Minibinder design against a MarR family transcriptional regulator

Target sequence: MTVTKVSAGPGETSADAGADASADVSADVSADVREWRELLARHADLTCALDRALQAGHALGMSEYEVLERLAELPEHSAKVATIAKSVHLSQSALSRVIGRLEVAGLVERHMCPEDRRAVNVRLTDEGLRRQTEAQPTQRKVLAQRLHAPLVKTCGPVSSVDA

Starting binder: PPFDLRDLQLRYLGDFVAAFQDANGATLADVAALIDKYLNGEPFDSPVGRRFKRAFERMQRDLAAETARLRAAQ

Co-folded model of the target and the binder:
């Protein structure tokens, strides 16, 4: 009968001063990496689920819906492009294309800001507000289902990009 | 005022996702699948997949550097 040697390292306070300082720096970096990876997993899961559901039910992408929602939250359903870009975490070029698609669809309008000719305002049309209002229950349902759910699986492979 | 790490992370991720979509004609679901593949350690064997991995790792290095800079400025 072979005796199994058990290695136990009980916590000792005698080394804690130096280890605490080193552990604090290492813990900060480790927490950052863990937080970042958790954010990535939640982003991938939510983005996939939201984009699919909004496309299927409402012919809207997630980015399009978010622009509509941000405008709908405002008193005049209107904002400067720079304000929208910050709130939806898009580059200005990507946001410009989203706004362009929404404008072609008749869901928003662009206007030059009278007090600042380099600024462009975007306003929700009546149809834009209707489409946002119609899609909101779908967006809220996906969030309710997935925001606190365990991250098990996101989108499967997509052949158009990974081919 | 102290910086918000989550807000910084979201800005960097959002800019990356949008730029990758533009450059490659990808949907948000496409990019989400690539991020999931990255997190699972799966290999990237296509030209667009290798571009994703390279650009994504560059974005992660830039984010880490900016985080360190902002913490040092506090």
């Amino acid at each position: 009968m072979t005796v199994t040697k058990v290695s136990a390292g009980p916590g000792e306070t005698s080394a804690d001063a130096g280890a605490d300082a080193s552990a604090d720096v290492s813990a900060d970096v480790s927490a950052d990496v863990r937080e970042w990876r958790e954010l990535l997993a939640r982003h991938a899961d939510l983005t996939c689920a939201l984009d699919r559901a909004l496309q299927a039910g409402h012919a809207l992408g997630m980015s399009e819906y978010e622009v509509l929602e941000r405008l709908a939250e405002l008193p005049e359903h209107s904002a400067k492009v720079a304000t929208i870009a910050k709130s939806v975490h898009l580059s200005q070029s990507a946001l410009s294309r989203v706004i362009g698609r929404l404008e072609v669809a008749g869901l928003v309008e662009r206007h030059m800001c009278p007090e600042d000719r380099r600024a462009v305002n975007v306003r929700l049309t009546d149809e834009g507000l209707r489409r946002q209002t119609e899609a909101q229950p779908t967006q809220r349902k996906v969030l309710a289902q997935r925001l606190h759910a365990p991250l098990v699986k996101t989108c499967g492979p997509v052949s158009s990009v990974d081919a | 005022p102290p910086f918000d790490l989550r807000d910084l992370q979201l800005r960097y991720l959002g800019d990356f996702v949008a730029a990758f979509q533009d450059a490659n004609g990808a949907t948000l679901a496409d990019v989400a699948a690539l991020i999931d593949k990255y997190l699972n350690g799966e290999p990237f064997d296509s030209p667009v997949g290798r571009r994703f991995k390279r650009a994504f790792e560059r974005m992660q290095r830039d984010l880490a550097a900016e985080t360190a800079r902002l913490r040092a400025a506090q």

All structures and binding outcomes here are computed predictions, not measurements.

1. L13M with D15N is predicted to destabilize the complex relative to the starting binder. Met13 covers the same target residues as leucine: Trp36, Leu40 and His43. Asn15 lies closer to target Leu90 and Ser91 than aspartate did, hydrogen-bonding to the Ser91 backbone. Binder Leu10 loses target Leu39, but the contacts offer no clear explanation. The starting binder remains the current lead.

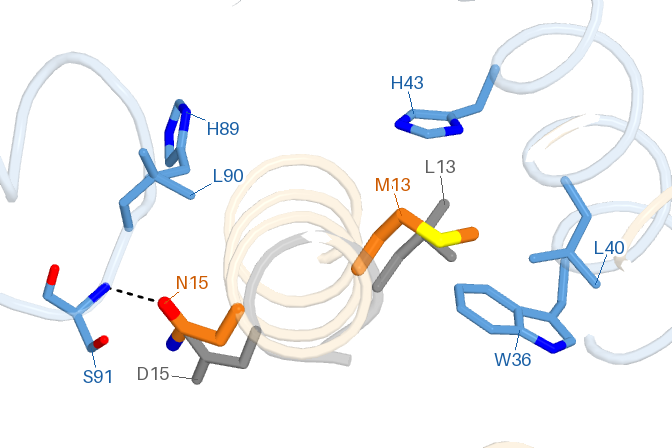
L13M and D15N near target Trp36, Leu40, His43 and Ser91, with old side chains gray, new ones orange and target residues blue. Each close-up shows one of several predicted models, with close polar atoms joined by dashes; only those that persist from model to model count as bonds in the text.

2. D7K with Q60R is predicted to destabilize the complex greatly. Lys7 rests against target His89, which aspartate only grazed. In helix 3, Arg60 still touches target Trp36 but lacks glutamine's hydrogen bond to it, and binder Leu13 also leaves that ring. A disturbed Trp36 site is a plausible cause, and both mutations are dropped.

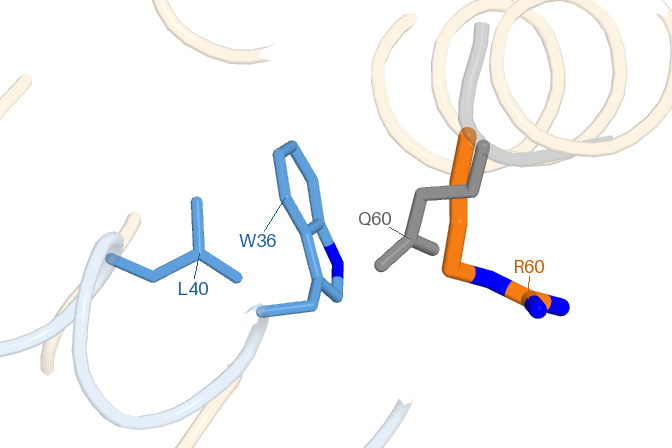
Q60R beside target Trp36 and Leu40.

3. The pair D22E and L39Y is predicted to destabilize the complex severely, and no reliable binding mode emerges. In the current lead, Asp22 forms a salt bridge with target Arg97, and binder Leu39 sits against target Arg37, Leu40 and Ala41. Either longer replacement might fit poorly; neither is kept.

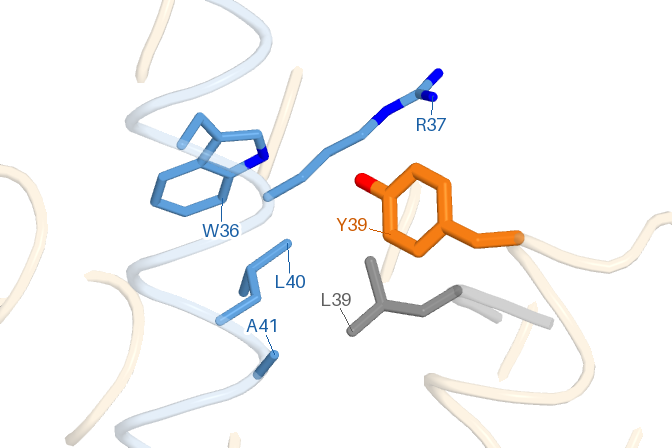
L39Y with target Trp36, Arg37, Leu40 and Ala41.

4. D36I with V48E is predicted to stabilize the complex. In helix 2, Asp36 hardly reached target Cys155, whereas Ile36 nestles against both Ala44 and Cys155, and binder Ala33 joins it at Cys155. Glu48 gives up valine's contact with target Val161. Replacing a charge with a hydrocarbon beside these nonpolar residues probably helps, although the mutations are not tested separately. This variant becomes the current lead.

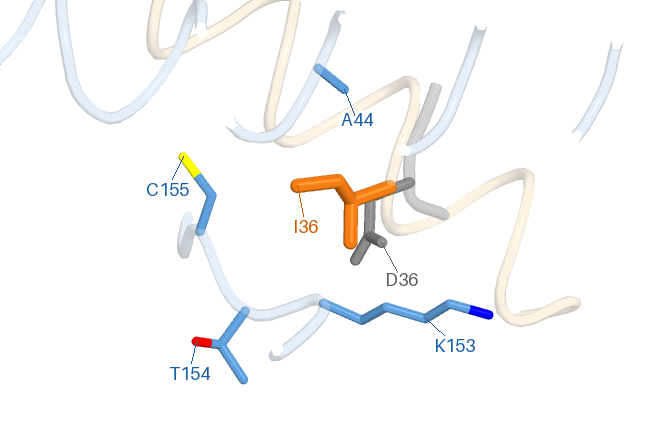
D36I among target Ala44, Lys153, Thr154 and Cys155.

5. L28Q with R71A is predicted to stabilize the complex further. Gln28 keeps leucine's backbone hydrogen bond to target Asp51, loses Met62, and adds hydrogen bonds to target Ser63 and Glu64. An amide, which both donates and accepts hydrogen bonds, seems to suit this polar patch. Ala71 forfeits arginine's salt bridge to target Asp32, and its share in the outcome is unknown. Both mutations join the current lead.

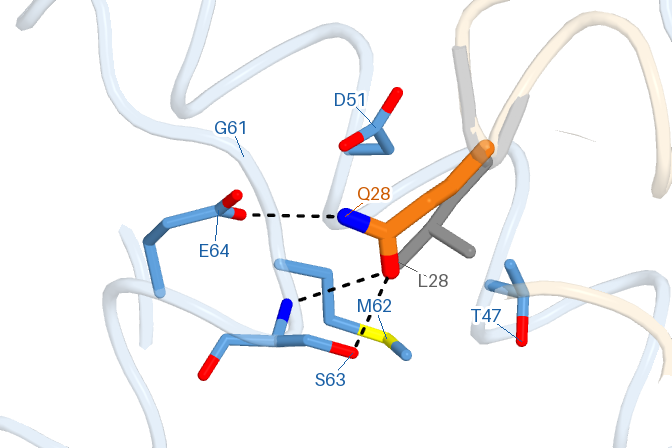
L28Q near target Asp51, Met62, Ser63 and Glu64.

6. Combining G14Y and N40Q is predicted to destabilize the complex sharply. Tyr14 presses against target His43 and His89, where glycine only skimmed His89 and Leu90. Gln40 loses asparagine's hydrogen bond to the target Lys153 backbone, and the binder shifts. The ring may crowd helix 1, or the longer amide may overshoot its partner. The current lead stands.

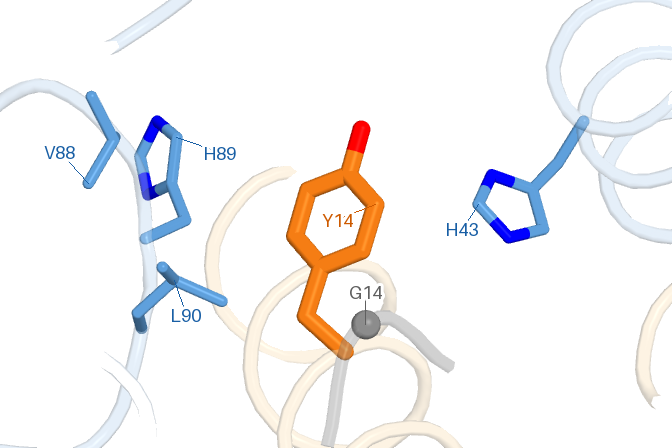
G14Y beside target His43, His89 and Leu90.

7. Q60N with L63V leaves predicted stability about the same. Both shorter side chains still touch target Trp36, and Asn60 preserves the hydrogen bond. The binder shifts, gaining a Trp36 contact through its Met59 but losing the salt bridge from its Lys37 to target Asp162. Conservative trimming appears tolerated, but is not adopted.

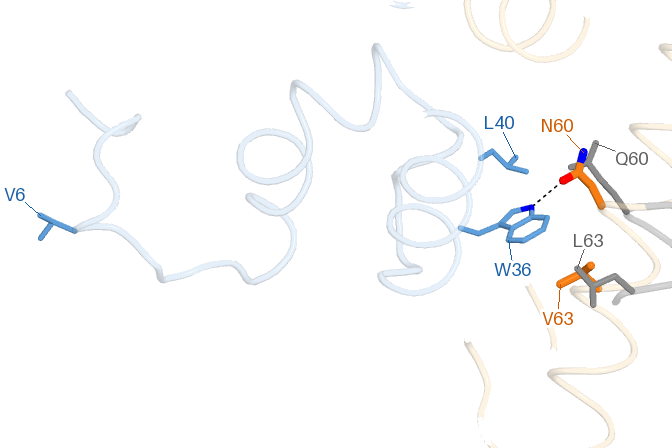
Q60N and L63V near target Trp36 and Leu40.

8. D7H with A64Y makes no appreciable difference to predicted stability. His7 retains aspartate's hydrogen bond to target His89 and also reaches Lys86. Tyr64 meets target Trp36, where alanine had no lasting contact. Meanwhile binder Leu13 loses target Trp36 and Leu39, which may offset the additions. The current lead is retained.

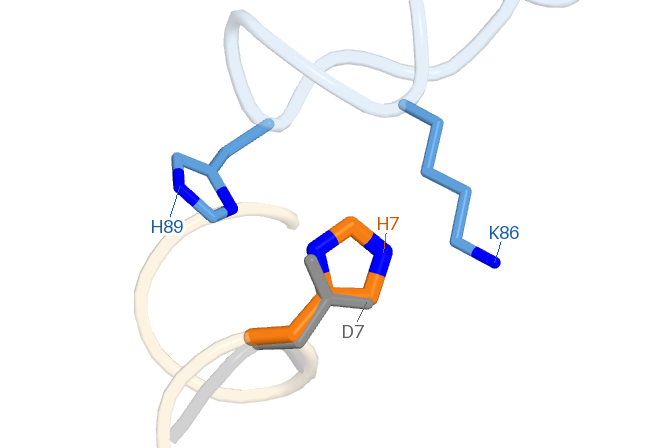
D7H with target Lys86 and His89.

9. L39M with G49D is predicted to leave the complex about as stable as the current lead. Met39 lies against target Leu40 and Ala41 just as leucine does, a reasonable exchange of nonpolar chains. Gly49 grazed target Asp162, whereas Asp49 has no consistent partner, and the binder's Lys37 salt bridge to Asp162 disappears. Neither mutation is carried forward.

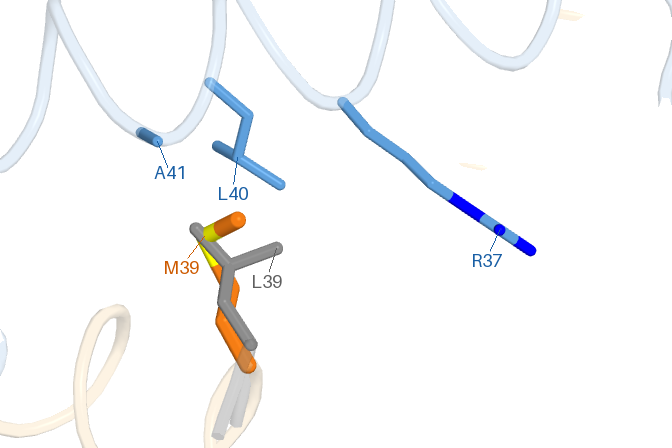
L39M near target Arg37, Leu40 and Ala41.

10. D15Q with R61W is predicted to destabilize the complex greatly. In the current lead, Asp15 hydrogen-bonds to the backbone and side chain of target Ser91; Gln15 only touches it. Trp61 brushes target Met1, where arginine had no stable partner. The binder shifts, and its Arg11 leaves target His89. A short carboxylate may anchor this loop better, and the variant is discarded.

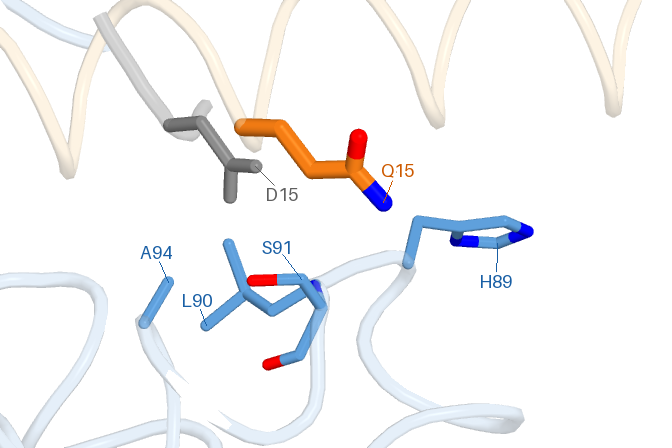
D15Q beside target His89, Leu90, Ser91 and Ala94.

11. Together, R11Q and A32L are predicted to destabilize the complex. Gln11 keeps arginine's contacts with target His89 and Leu90, and Leu32 keeps alanine's with target Ala44, Thr47 and Cys48. The binder moves, however: its Ile35 loses target Ala44 and its Leu13 loses target Trp36 and Leu39. Leucine may be too bulky where helix 2 meets the target helix. The current lead stays.

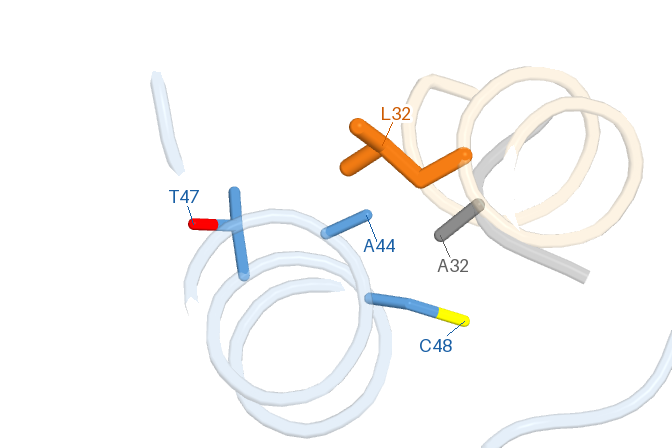
A32L against target Ala44, Thr47 and Cys48.

12. L13A with E57T has little effect on predicted stability. Binder Leu13 spans target Trp36, Leu39, Leu40 and His43, while alanine reaches only His43. Position 57 has no regular contact with either residue. Binder Met59 now touches target Trp36 and may compensate, so Leu13 seems less important than its reach suggests. The variant is not adopted.

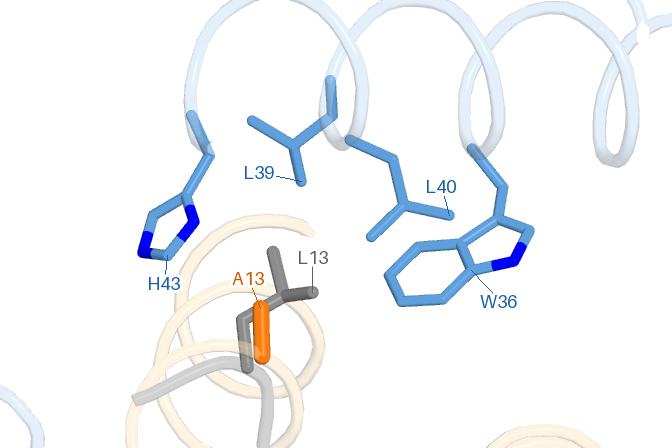
L13A with target Trp36, Leu39, Leu40 and His43.

13. T27D with Q60E is predicted to destabilize the complex markedly. Thr27, in the loop before helix 2, grazes target Asp51; Asp27 instead grazes target Arg101. Glu60 keeps the hydrogen bond to target Trp36, yet the binder shifts and its Asp7 and Arg11 leave target His89. Repulsion from Asp51, or the cost of placing a charge against Trp36, could be responsible. Both mutations are dropped.

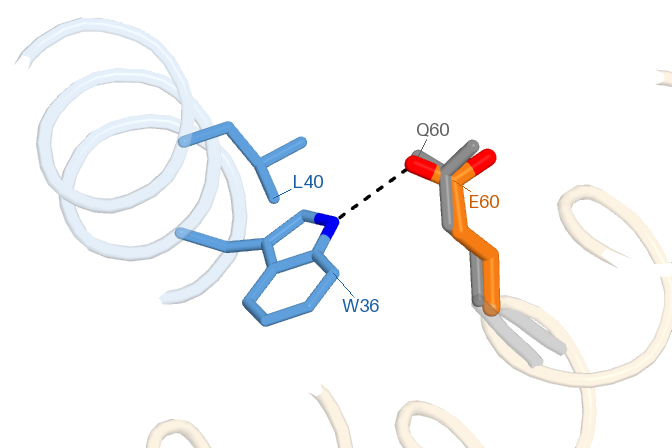
Q60E near target Trp36 and Leu40, with the old binder laid onto the new pose.

14. R6Y with L39V leaves predicted stability essentially unchanged. Tyr6 leans on target Leu39 as arginine does. Binder Val39 holds target Leu40 but, being shorter than leucine, misses Ala41. Both positions appear to allow some variety in their nonpolar contacts. The current lead is kept.

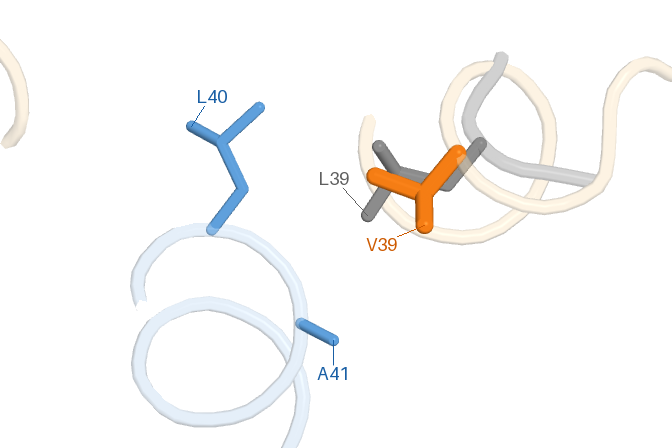
L39V beside target Leu40 and Ala41.

15. R11H with D15M is predicted to destabilize the complex severely. His11 loses arginine's hold on target His89 and Leu90, and Met15 loses aspartate's hydrogen bonds to target Ser91. The binder shifts, and its Asp7 and Leu10 also leave His89. Helix 1 appears to release this loop, which argues for its importance. The variant is discarded.

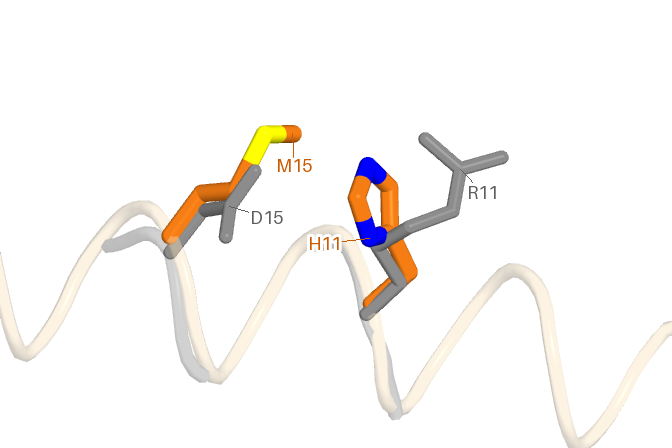
R11H and D15M, with the old binder laid onto the new pose and no target residue close enough to draw.

16. Q28R with F56G is predicted to destabilize the complex. Arg28 touches target Thr47 and Asp51 and still hydrogen-bonds to Ser63, but lacks glutamine's bonds to Glu64 and the Ser63 backbone, as well as the backbone bond to Asp51. Gly56 removes the phenyl ring from target Leu40 and may loosen helix 3. The binder shifts; either mutation could be responsible, and neither is kept.

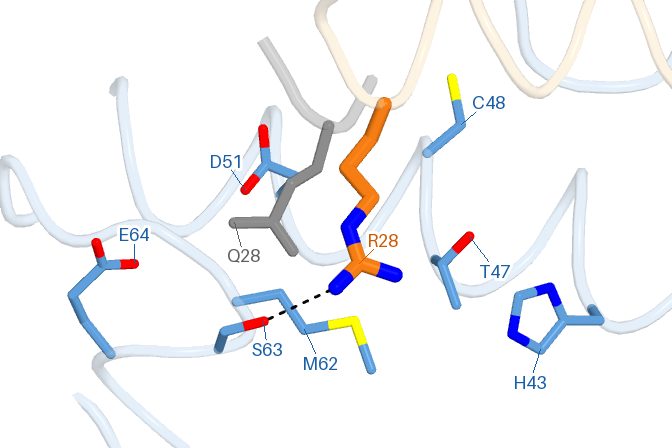
Q28R near target Thr47, Asp51, Ser63 and Glu64.

17. T27S with S46A is predicted neither to stabilize nor to destabilize the complex appreciably. Ser27 skims target Asp51 as threonine does. Ala46 lacks the hydroxyl that bonded to target Asp162, and as the binder shifts, its Lys37 loses Asp162 and its Leu34 loses target Val161. These contacts with the target's tail seem dispensable. The current lead stands.

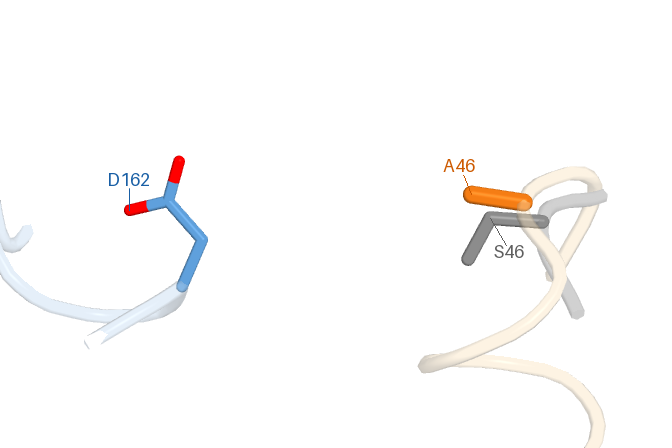
S46A beside target Asp162.

The best design is the variant from paragraph 5, carrying L28Q, D36I, V48E and R71A. Its interface is modelled confidently, and it is predicted to form a far more stable complex than the starting binder.

Final binder: PPFDLRDLQLRYLGDFVAAFQDANGATQADVAALIIKYLNGEPFDSPEGRRFKRAFERMQRDLAAETARLAAAQ

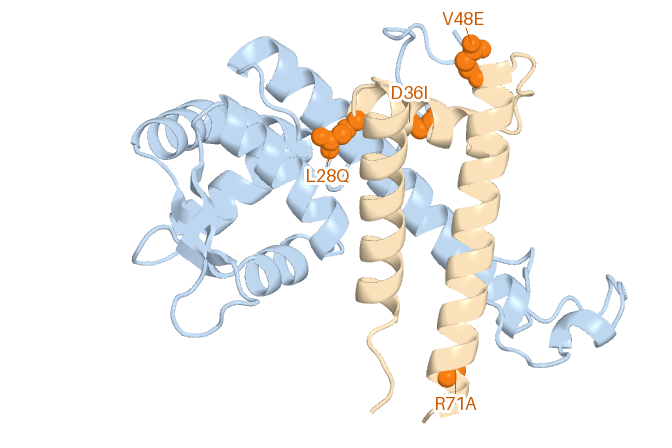
The final complex, with the target pale blue, the binder pale orange and side chains that differ from the start as orange spheres.

Although these mutations were always tested in pairs, the predictions favor a consistent pattern. On binder helix 2, they favor a neutral amide at position 28 for target Ser63 and Glu64, a small residue at 32 against target Ala44, Thr47 and Cys48, a nonpolar side chain at 36 for target Ala44 and Cys155, and Asn40 for the target Lys153 backbone. Binder position 39 accepts leucine, methionine or valine beside target Leu40.

On helix 1, they favor keeping Arg11 and Asp15 against the target loop from His89 to Ser91, and Asp22 opposite target Arg97 and Arg101. On helix 3, they favor Phe56 against target Leu40 and an uncharged amide at 60 for target Trp36. Binder Leu13 and the contacts with target Val161 and Asp162 appear more expendable. The predictions argue against bulk at binder positions 14 and 32, tyrosine at 39, aspartate at 27, either charge at 60, and replacing Asp15.